Binder mutants against a bacterial antibiotic biosynthesis monooxygenase

Target, antibiotic biosynthesis monooxygenase: MDIYHVWCNLKPGVDDTEFADSAHAYLQHLCEEGSLANYRLTRRKLGLGHPNLPEWNILLEFEDMTQMDQAFSSVASRADPVESFHYAVNSKVQDVFFALYRDFPDAFRERGEERF

Starting minibinder: SEEEELEDEKAYLRQTLAQFKIMYTRLKAHLELVESGASNDPDAKEIAFMRKFTGAWEAGEIEKLFNPDN

Computed backbone of the complex, before any changes:
């Protein structure tokens, strides 16, 4: 799978349960339209984490890059309902950064290729 | 107020465009490594995604849709 990590803080005054409701509504919609396989909405616990990491970590799981392309194309289209869902989430957050990860080892790796 | 809602929408558009710009920058840099033979990380579908996304950015298609002055 291809795993897209989003790290973010909430803007001042944003209610955490309202944010969570908006995030679930958005990501569940992406799952229902077939552009997302699964997701996890997670929040830092007990303050335990590197101080540079934002409070929220959202994991978006895609079957492959074709599915991720569908999700990103939907956002880039500016078309409803995805535009409204994306606005409801992205307007509530700050300090956003992201990274694309993959399951490892992947189907293209042969054991011992990089030994030398 | 109406003024606050307009400024919120503009801030959203700027933030979303900035996120797409970072994505473009990182994917373009990696696509150049692939084309020079310095990376074999992406497969053919992944290369197609990288070319599609970076091409849409370079053509101004993404910026046009998220420009707060439009």
């Amino acid at each position: 799978m291809d795993i897209y990590h989003v790290w973010c803080n909430l803007k001042p005054g944003v209610d955490d349960t309202e944010f969570a409701d908006s995030a679930h509504a958005y990501l569940q919609h992406l799952c229902e339209e077939g552009s997302l396989a699964n997701y996890r909405l997670t929040r830092r616990k007990l303050g335990l984490g590197h101080p540079n990491l934002p409070e929220w970590n959202i994991l978006l799981e895609f079957e492959d890059m074709t599915q991720m392309d569908q999700a990103f194309s939907s956002v880039a289209s500016r078309a409803d309902p995805v535009e409204s869902f994306h606005y409801a989430v992205n307007s509530k957050v700050q300090d956003v950064f992201f990274a694309l990860y993959r399951d490892f080892p992947d189907a293209f790796r042969e054991r011992g290729e990089e030994r030398f | 107020s109406e003024e606050e809602e307009l400024e919120d929408e503009k801030a959203y558009l700027r933030q979303t465009l900035a996120q797409f710009k970072i994505m473009y920058t990182r994917l373009k840099a990696h696509l150049e490594l692939v084309e020079s033979g310095a990376s074999n990380d992406p497969d053919a579908k992944e290369i197609a995604f990288m070319r599609k996304f970076t091409g849409a950015w370079e053509a101004g298609e993404i910026e046009k849709l998220f420009n707060p002055d439009n």

All structures and binding effects described here are computed predictions, not measurements.

1. Problem: If we introduce Y12L into helix 1 of the starting binder, our first baseline, should we expect an improvement? Solution: No, expect a decline. Binder Y12 hydrogen-bonds to target E83 and H86 and rests against both, as well as Y87 and N90. Leucine has neither the ring nor the hydroxyl, which may explain the loss, though the mutant cannot be placed reliably on the target. Y12 stays.

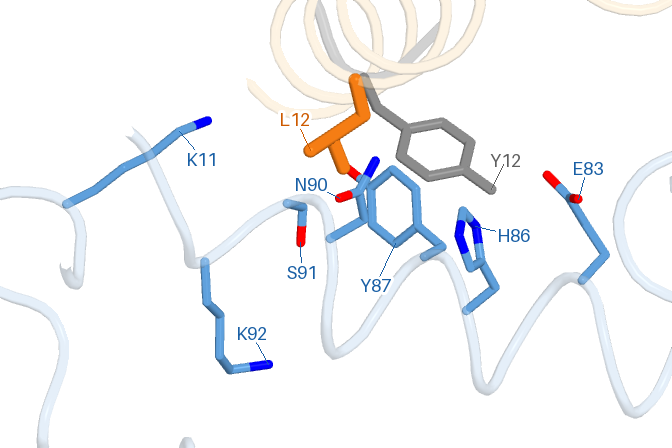
Y12L overlaid on the baseline pose near target E83, H86, Y87 and N90, with the old side chain gray, the new one orange and target residues blue. Only one of the repeated predictions is pictured each time, with dashes for its possible hydrogen bonds; the description keeps to bonds found in a majority of the models.

2. Problem: In which direction does Y12I shift predicted affinity? Solution: Downward; affinity likely drops, so tyrosine is kept. Isoleucine is hydrophobic and branches close to the backbone, and its side chain cannot hydrogen-bond to target E83 or H86. That is a plausible cause, but the mutant's binding geometry is uncertain.

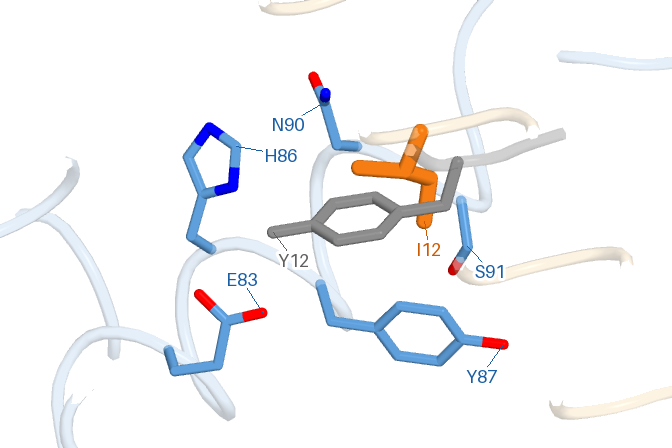
Y12I beside target E83, H86, Y87 and N90.

3. Problem: Is the helix 1 pair Y12W and F20M deleterious to binding? Solution: Yes, it is predicted to be deleterious. In the baseline, binder Y12 sits against the target helix bearing E83 and H86, while binder F20 touches target V75. Tryptophan offers a larger ring without a hydroxyl, and methionine replaces a ring with a flexible chain. No dependable pose emerges, and the two effects cannot be separated. Both mutations are dropped.

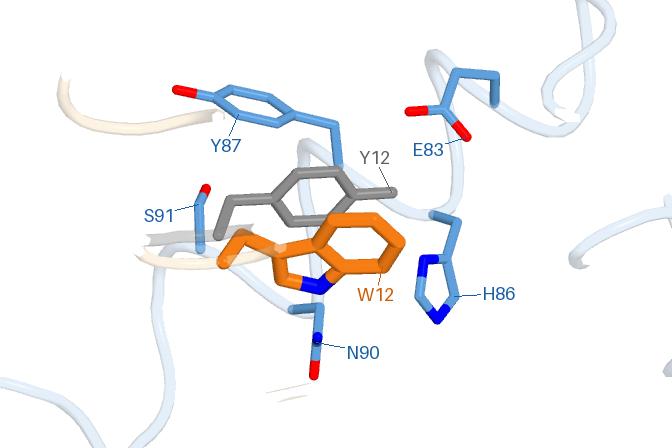
Y12W overlaid on the baseline pose near target E83, H86, Y87 and N90.

4. Problem: Is D8E, in helix 1, worth making? Solution: Not for binding; no real change is expected. Binder D8 only grazes target Y87, and the longer glutamate does the same with the same charge, suggesting a peripheral position. Binder Q15 loses a hydrogen bond to target N90 and binder T16 loses contact with target H86, at no evident cost. The baseline stands.

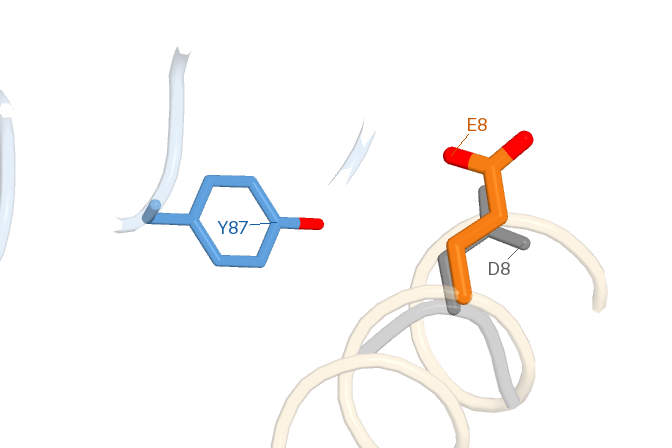
D8E beside target Y87.

5. Problem: Is the binder improved by Y12M? Solution: It appears not; predicted binding worsens, and Y12 remains. Methionine can adapt to many hydrophobic surfaces, but probably cannot replace a flat ring whose polar tip engages target E83 and H86. The modelled complex is too uncertain to show what it touches instead.

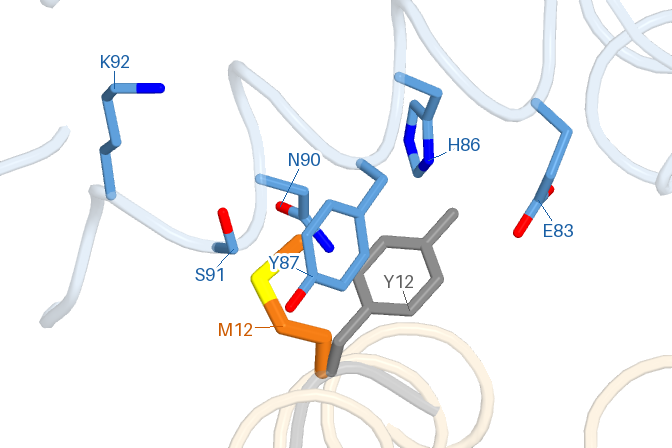
Y12M overlaid on the baseline pose near target E83, H86, Y87 and N90.

6. Problem: Does Q19K, in helix 1, make the binder bind better? Solution: No, it is predicted to bind worse. Binder Q19 hydrogen-bonds to target N90 through a neutral amide that can both donate and accept. Lysine can only donate, and its charge may be unwelcome near the target's hydrophobic V96 and F98. Without a trustworthy pose, this remains an inference. Q19 is retained.

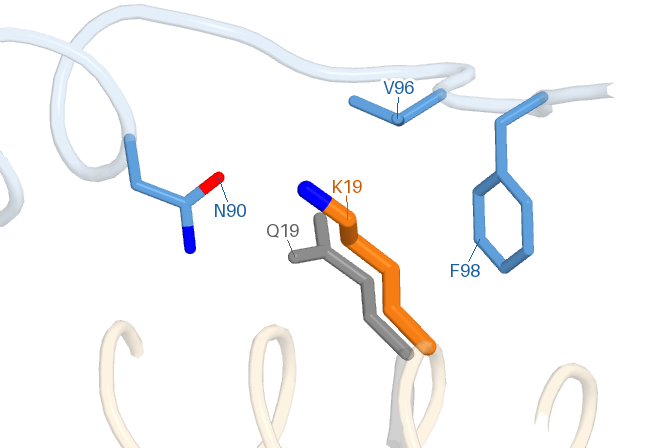
Q19K overlaid on the baseline pose near target N90, V96 and F98.

7. Problem: If we introduce E46D into helix 2, should we expect the binder to improve? Solution: Yes, improvement is expected. Binder E46 lies against target M65 and close to the like-charged target D2. The shorter aspartate gives up the M65 contact yet remains near D2. Binder Q15 also loses hydrogen bonds to target N90 and the V93 backbone, and binder T16 leaves target H86. These contacts do not explain the gain. E46D joins the baseline.

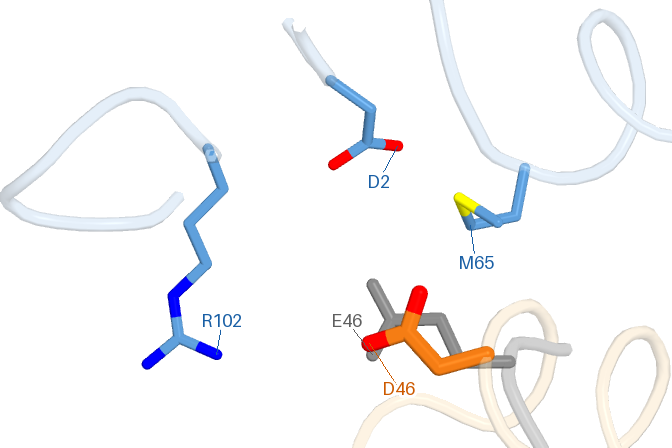
E46D beside target D2, M65 and R102.

8. Problem: With D46 in place, in which direction does Y12F shift predicted affinity? Solution: Sharply downward. Phenylalanine keeps the ring and removes only the hydroxyl that bonds to target E83 and H86, yet the mutant has no reliable placement. This suggests that the hydroxyl helps anchor the binder. The mutation is discarded.

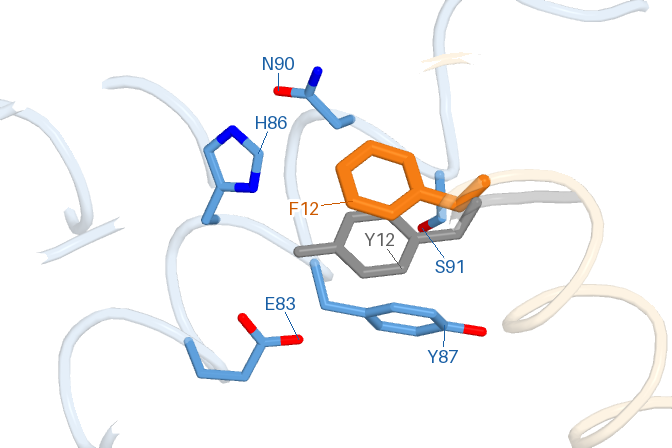
Y12F overlaid on the baseline pose near target E83, H86, Y87 and N90.

9. Problem: Is F66W, in helix 3, worth making? Solution: Probably, yes. A large gain in binding is predicted. Binder F66 contacts target A76 and R78. Tryptophan keeps both, reaches V75 and hydrogen-bonds to the A76 backbone. Its broader ring and NH group seem to suit a surface that combines small hydrophobic side chains with an available backbone carbonyl. Binder Q19 and F20 also gain contacts with target V96 and A76, respectively. F66W is carried forward with E46D.

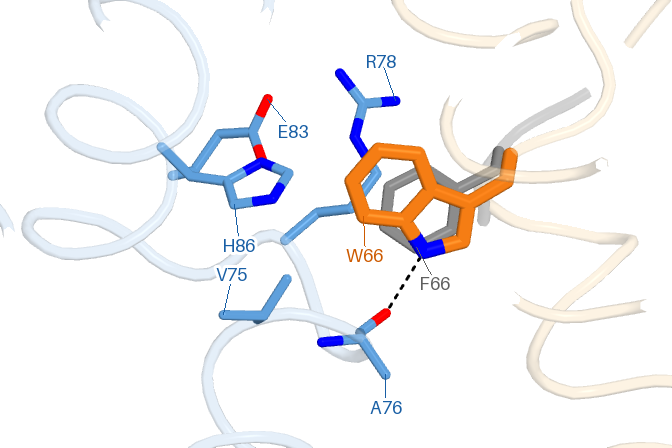
F66W beside target V75, A76 and R78.

10. Problem: Is the baseline that now carries W66 improved by Y12F? Solution: It appears not; predicted binding worsens greatly. The hydroxyl that engages target E83 and H86 is gone, and the mutant's position on the target is unresolved. The added contacts in binder helix 3 apparently cannot compensate, so Y12 stays.

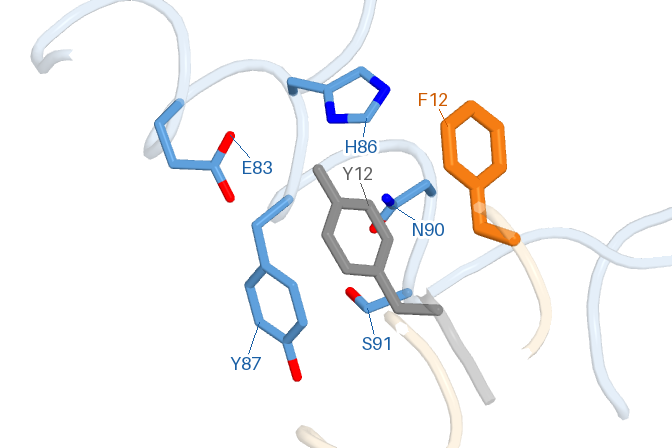
Y12F beside target E83, H86, Y87 and N90.

11. Problem: Does F20Y, in helix 1, make the binder bind better? Solution: No, it is predicted to bind far worse. Binder F20 rests on target A76, whereas tyrosine meets F72 instead and gains no hydrogen bond. Binder Q19 loses target V96, and binder L65 no longer packs against target S77 and R78. An unpaired hydroxyl in this hydrophobic patch may disturb the surrounding fit. F20 is kept.

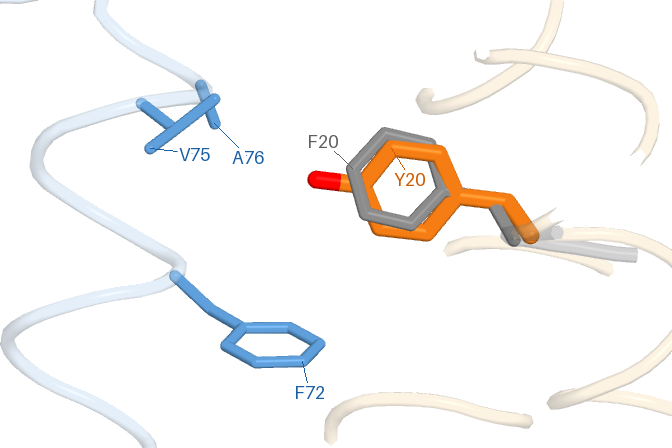
F20Y beside target F72, V75 and A76.

12. Problem: Is the combination of E9K in helix 1 and P42A in a loop deleterious? Solution: No; it is predicted to be advantageous. Binder E9 only brushes target Y87, while lysine lies against it and forms a salt bridge with target E83, despite the nearby positive charge of target R78. Binder P42 has no lasting contact, and alanine just reaches target F108. Target R102 gains a backbone hydrogen bond with binder D41 and a salt bridge with binder D46. Charge pairing, a freer loop or both could be responsible. Both mutations enter the baseline.

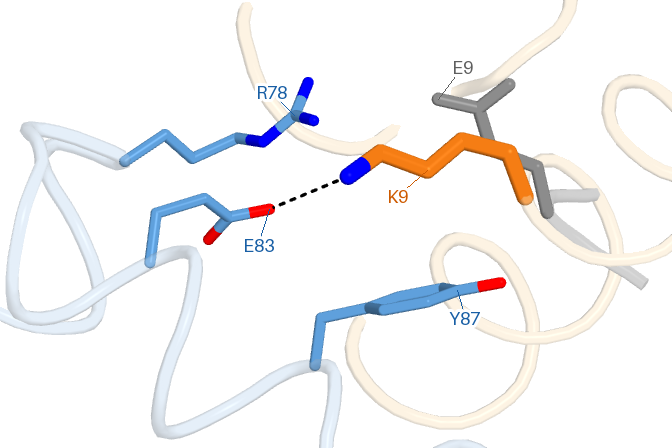
E9K beside target R78, E83 and Y87.

13. Problem: If we introduce Y12F with K9 and A42 present, should we expect an improvement? Solution: No, expect a steep decline. Here phenylalanine preserves the packing against target E83, H86, Y87 and N90 but loses the hydrogen bonds to E83 and H86, which points again to the hydroxyl. Binder Q15 also loses its bond to the target N90 backbone, and binder Q19 and L65 lose packing against target V96 and R78, respectively. The baseline is unchanged.

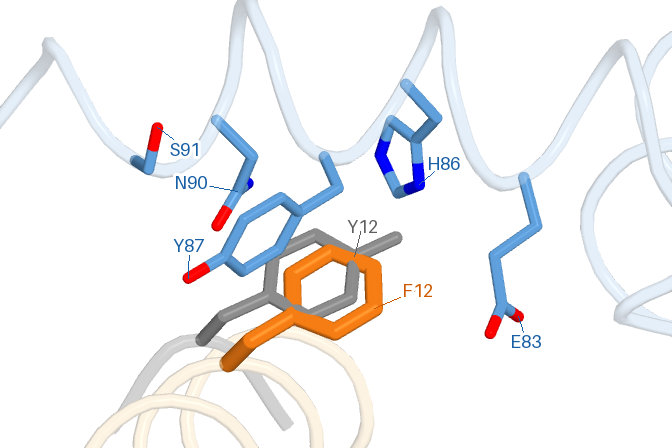
Y12F with target E83, H86, Y87, N90 and S91.

14. Problem: Are the loop mutations N40R and A42G worth making together? Solution: Not for binding; little change is expected. Binder position 40 trades a glancing contact with target F108 for one with E113, and glycine loses alanine's faint touch on F108. Target R102 gains a salt bridge with binder D41, but loses its backbone hydrogen bond with that residue and its salt bridge with binder D46. Binder L13 also leaves target R78. The exchanges may roughly cancel, and neither mutation is kept.

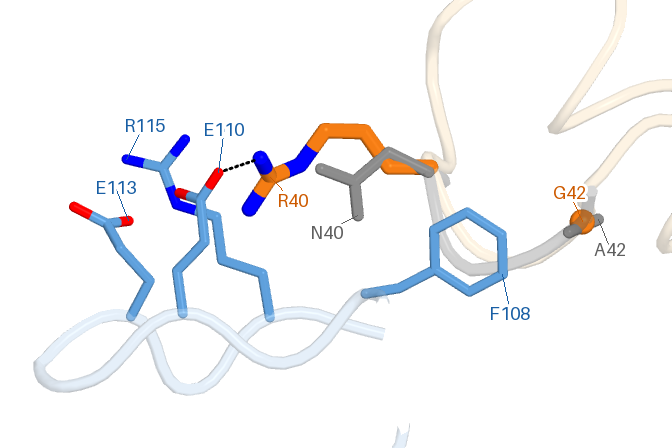
N40R and A42G near target F108, E110, E113 and R115.

15. Problem: Is the binder improved by N40F in the loop together with F49Y in helix 2? Solution: It appears not; predicted binding falls sharply. Binder N40 scarcely meets target F108, while binder F49 nestles against target M65, M68 and D69. A hydroxyl might fit poorly beside the methionines, or a bulky ring might upset the loop. The mutant has no credible pose, and neither mutation is tested alone, so the cause stays open. Both are set aside.

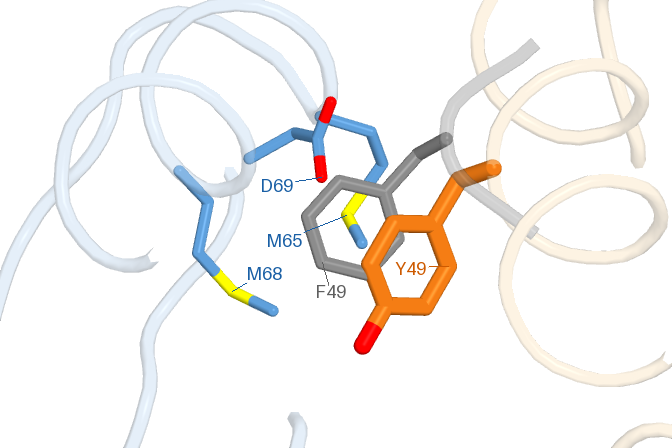
F49Y beside target M65, M68 and D69.

16. Problem: Does L13F, in helix 1, make the binder bind better? Solution: No, it is predicted to bind worse. Leucine and phenylalanine both contact target R78. In the mutant, however, binder K9 loses its salt bridge with target E83, while also escaping the like charge of R78, and binder L65 stops packing against R78. The larger ring may crowd its neighbours. L13 stays.

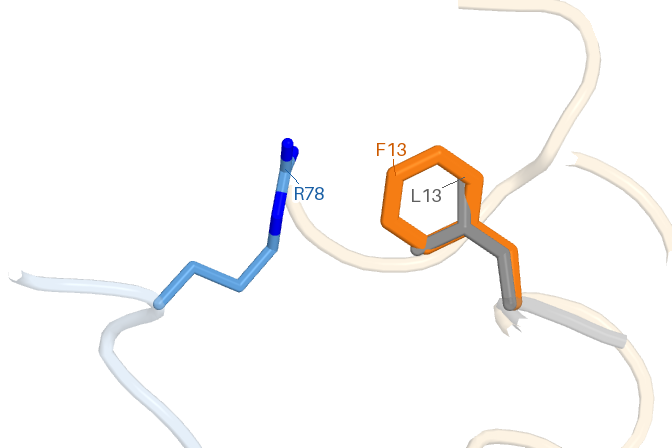
L13F beside target R78.

17. Problem: Is Y12F combined with the loop mutation D41E deleterious? Solution: Yes, severely so in the prediction. Binder F12 keeps the ring contacts but lacks the hydrogen bonds to target E83 and H86. Binder position 41 exchanges its backbone hydrogen bond with target R102 for packing against F108. Binder Q15 and T16 gain bonds to target N90, and T16 meets H86, but binder L13, Q19 and D46 lose target R78, V96 and R102, respectively. Y12F alone does similar damage, so the effect of D41E is unclear. Neither is adopted.

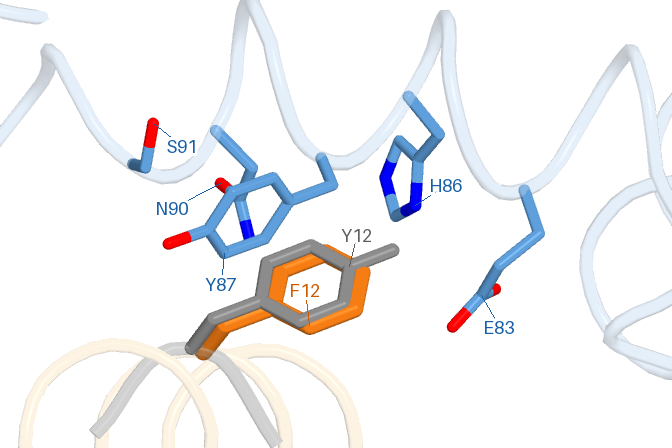
Y12F near target E83, H86, Y87 and N90.

The best design overall carries E9K, P42A, E46D and F66W. It has a confidently modelled interface and is predicted to bind far better than the start.

Final sequence: SEEEELEDKKAYLRQTLAQFKIMYTRLKAHLELVESGASNDADAKDIAFMRKFTGAWEAGEIEKLWNPDN

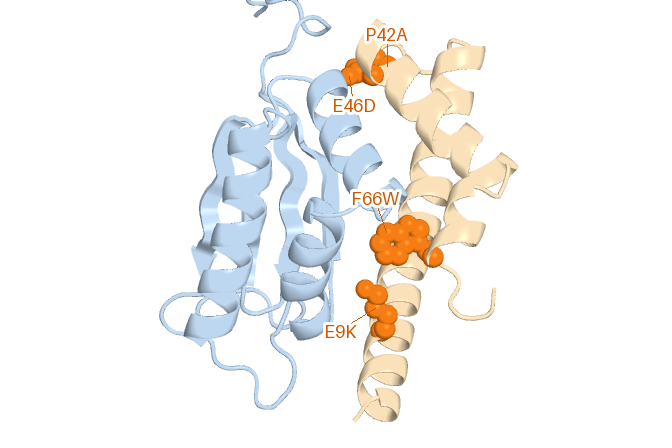
The whole final complex, with the target pale blue, the binder pale orange and the side chains that differ from the start as orange spheres.

The predictions favor tyrosine at binder position 12, with its ring against the target helix from E83 to N90 and its hydroxyl bonded to E83 and H86. Every replacement tried fares worse. They also strongly favor tryptophan at binder position 66, covering target V75, A76 and R78 and bonding to the A76 backbone. Aspartate is preferred to glutamate at binder position 46 for reasons that remain unclear, and binder K9 and A42 are supported as a pair.

Around these positions, the modelled interface uses hydrophobic side chains: binder F20 on target A76, binder I22 and M23 on target F98, and binder F49 on target M65 and M68. Binder K45 and K52 pair with target D64 and D69, although these lysines, like I22 and M23, are never varied. The predictions argue against removing the hydroxyl at binder position 12, adding one at 20, placing lysine at 19, enlarging L13 to phenylalanine, or combining N40F with F49Y.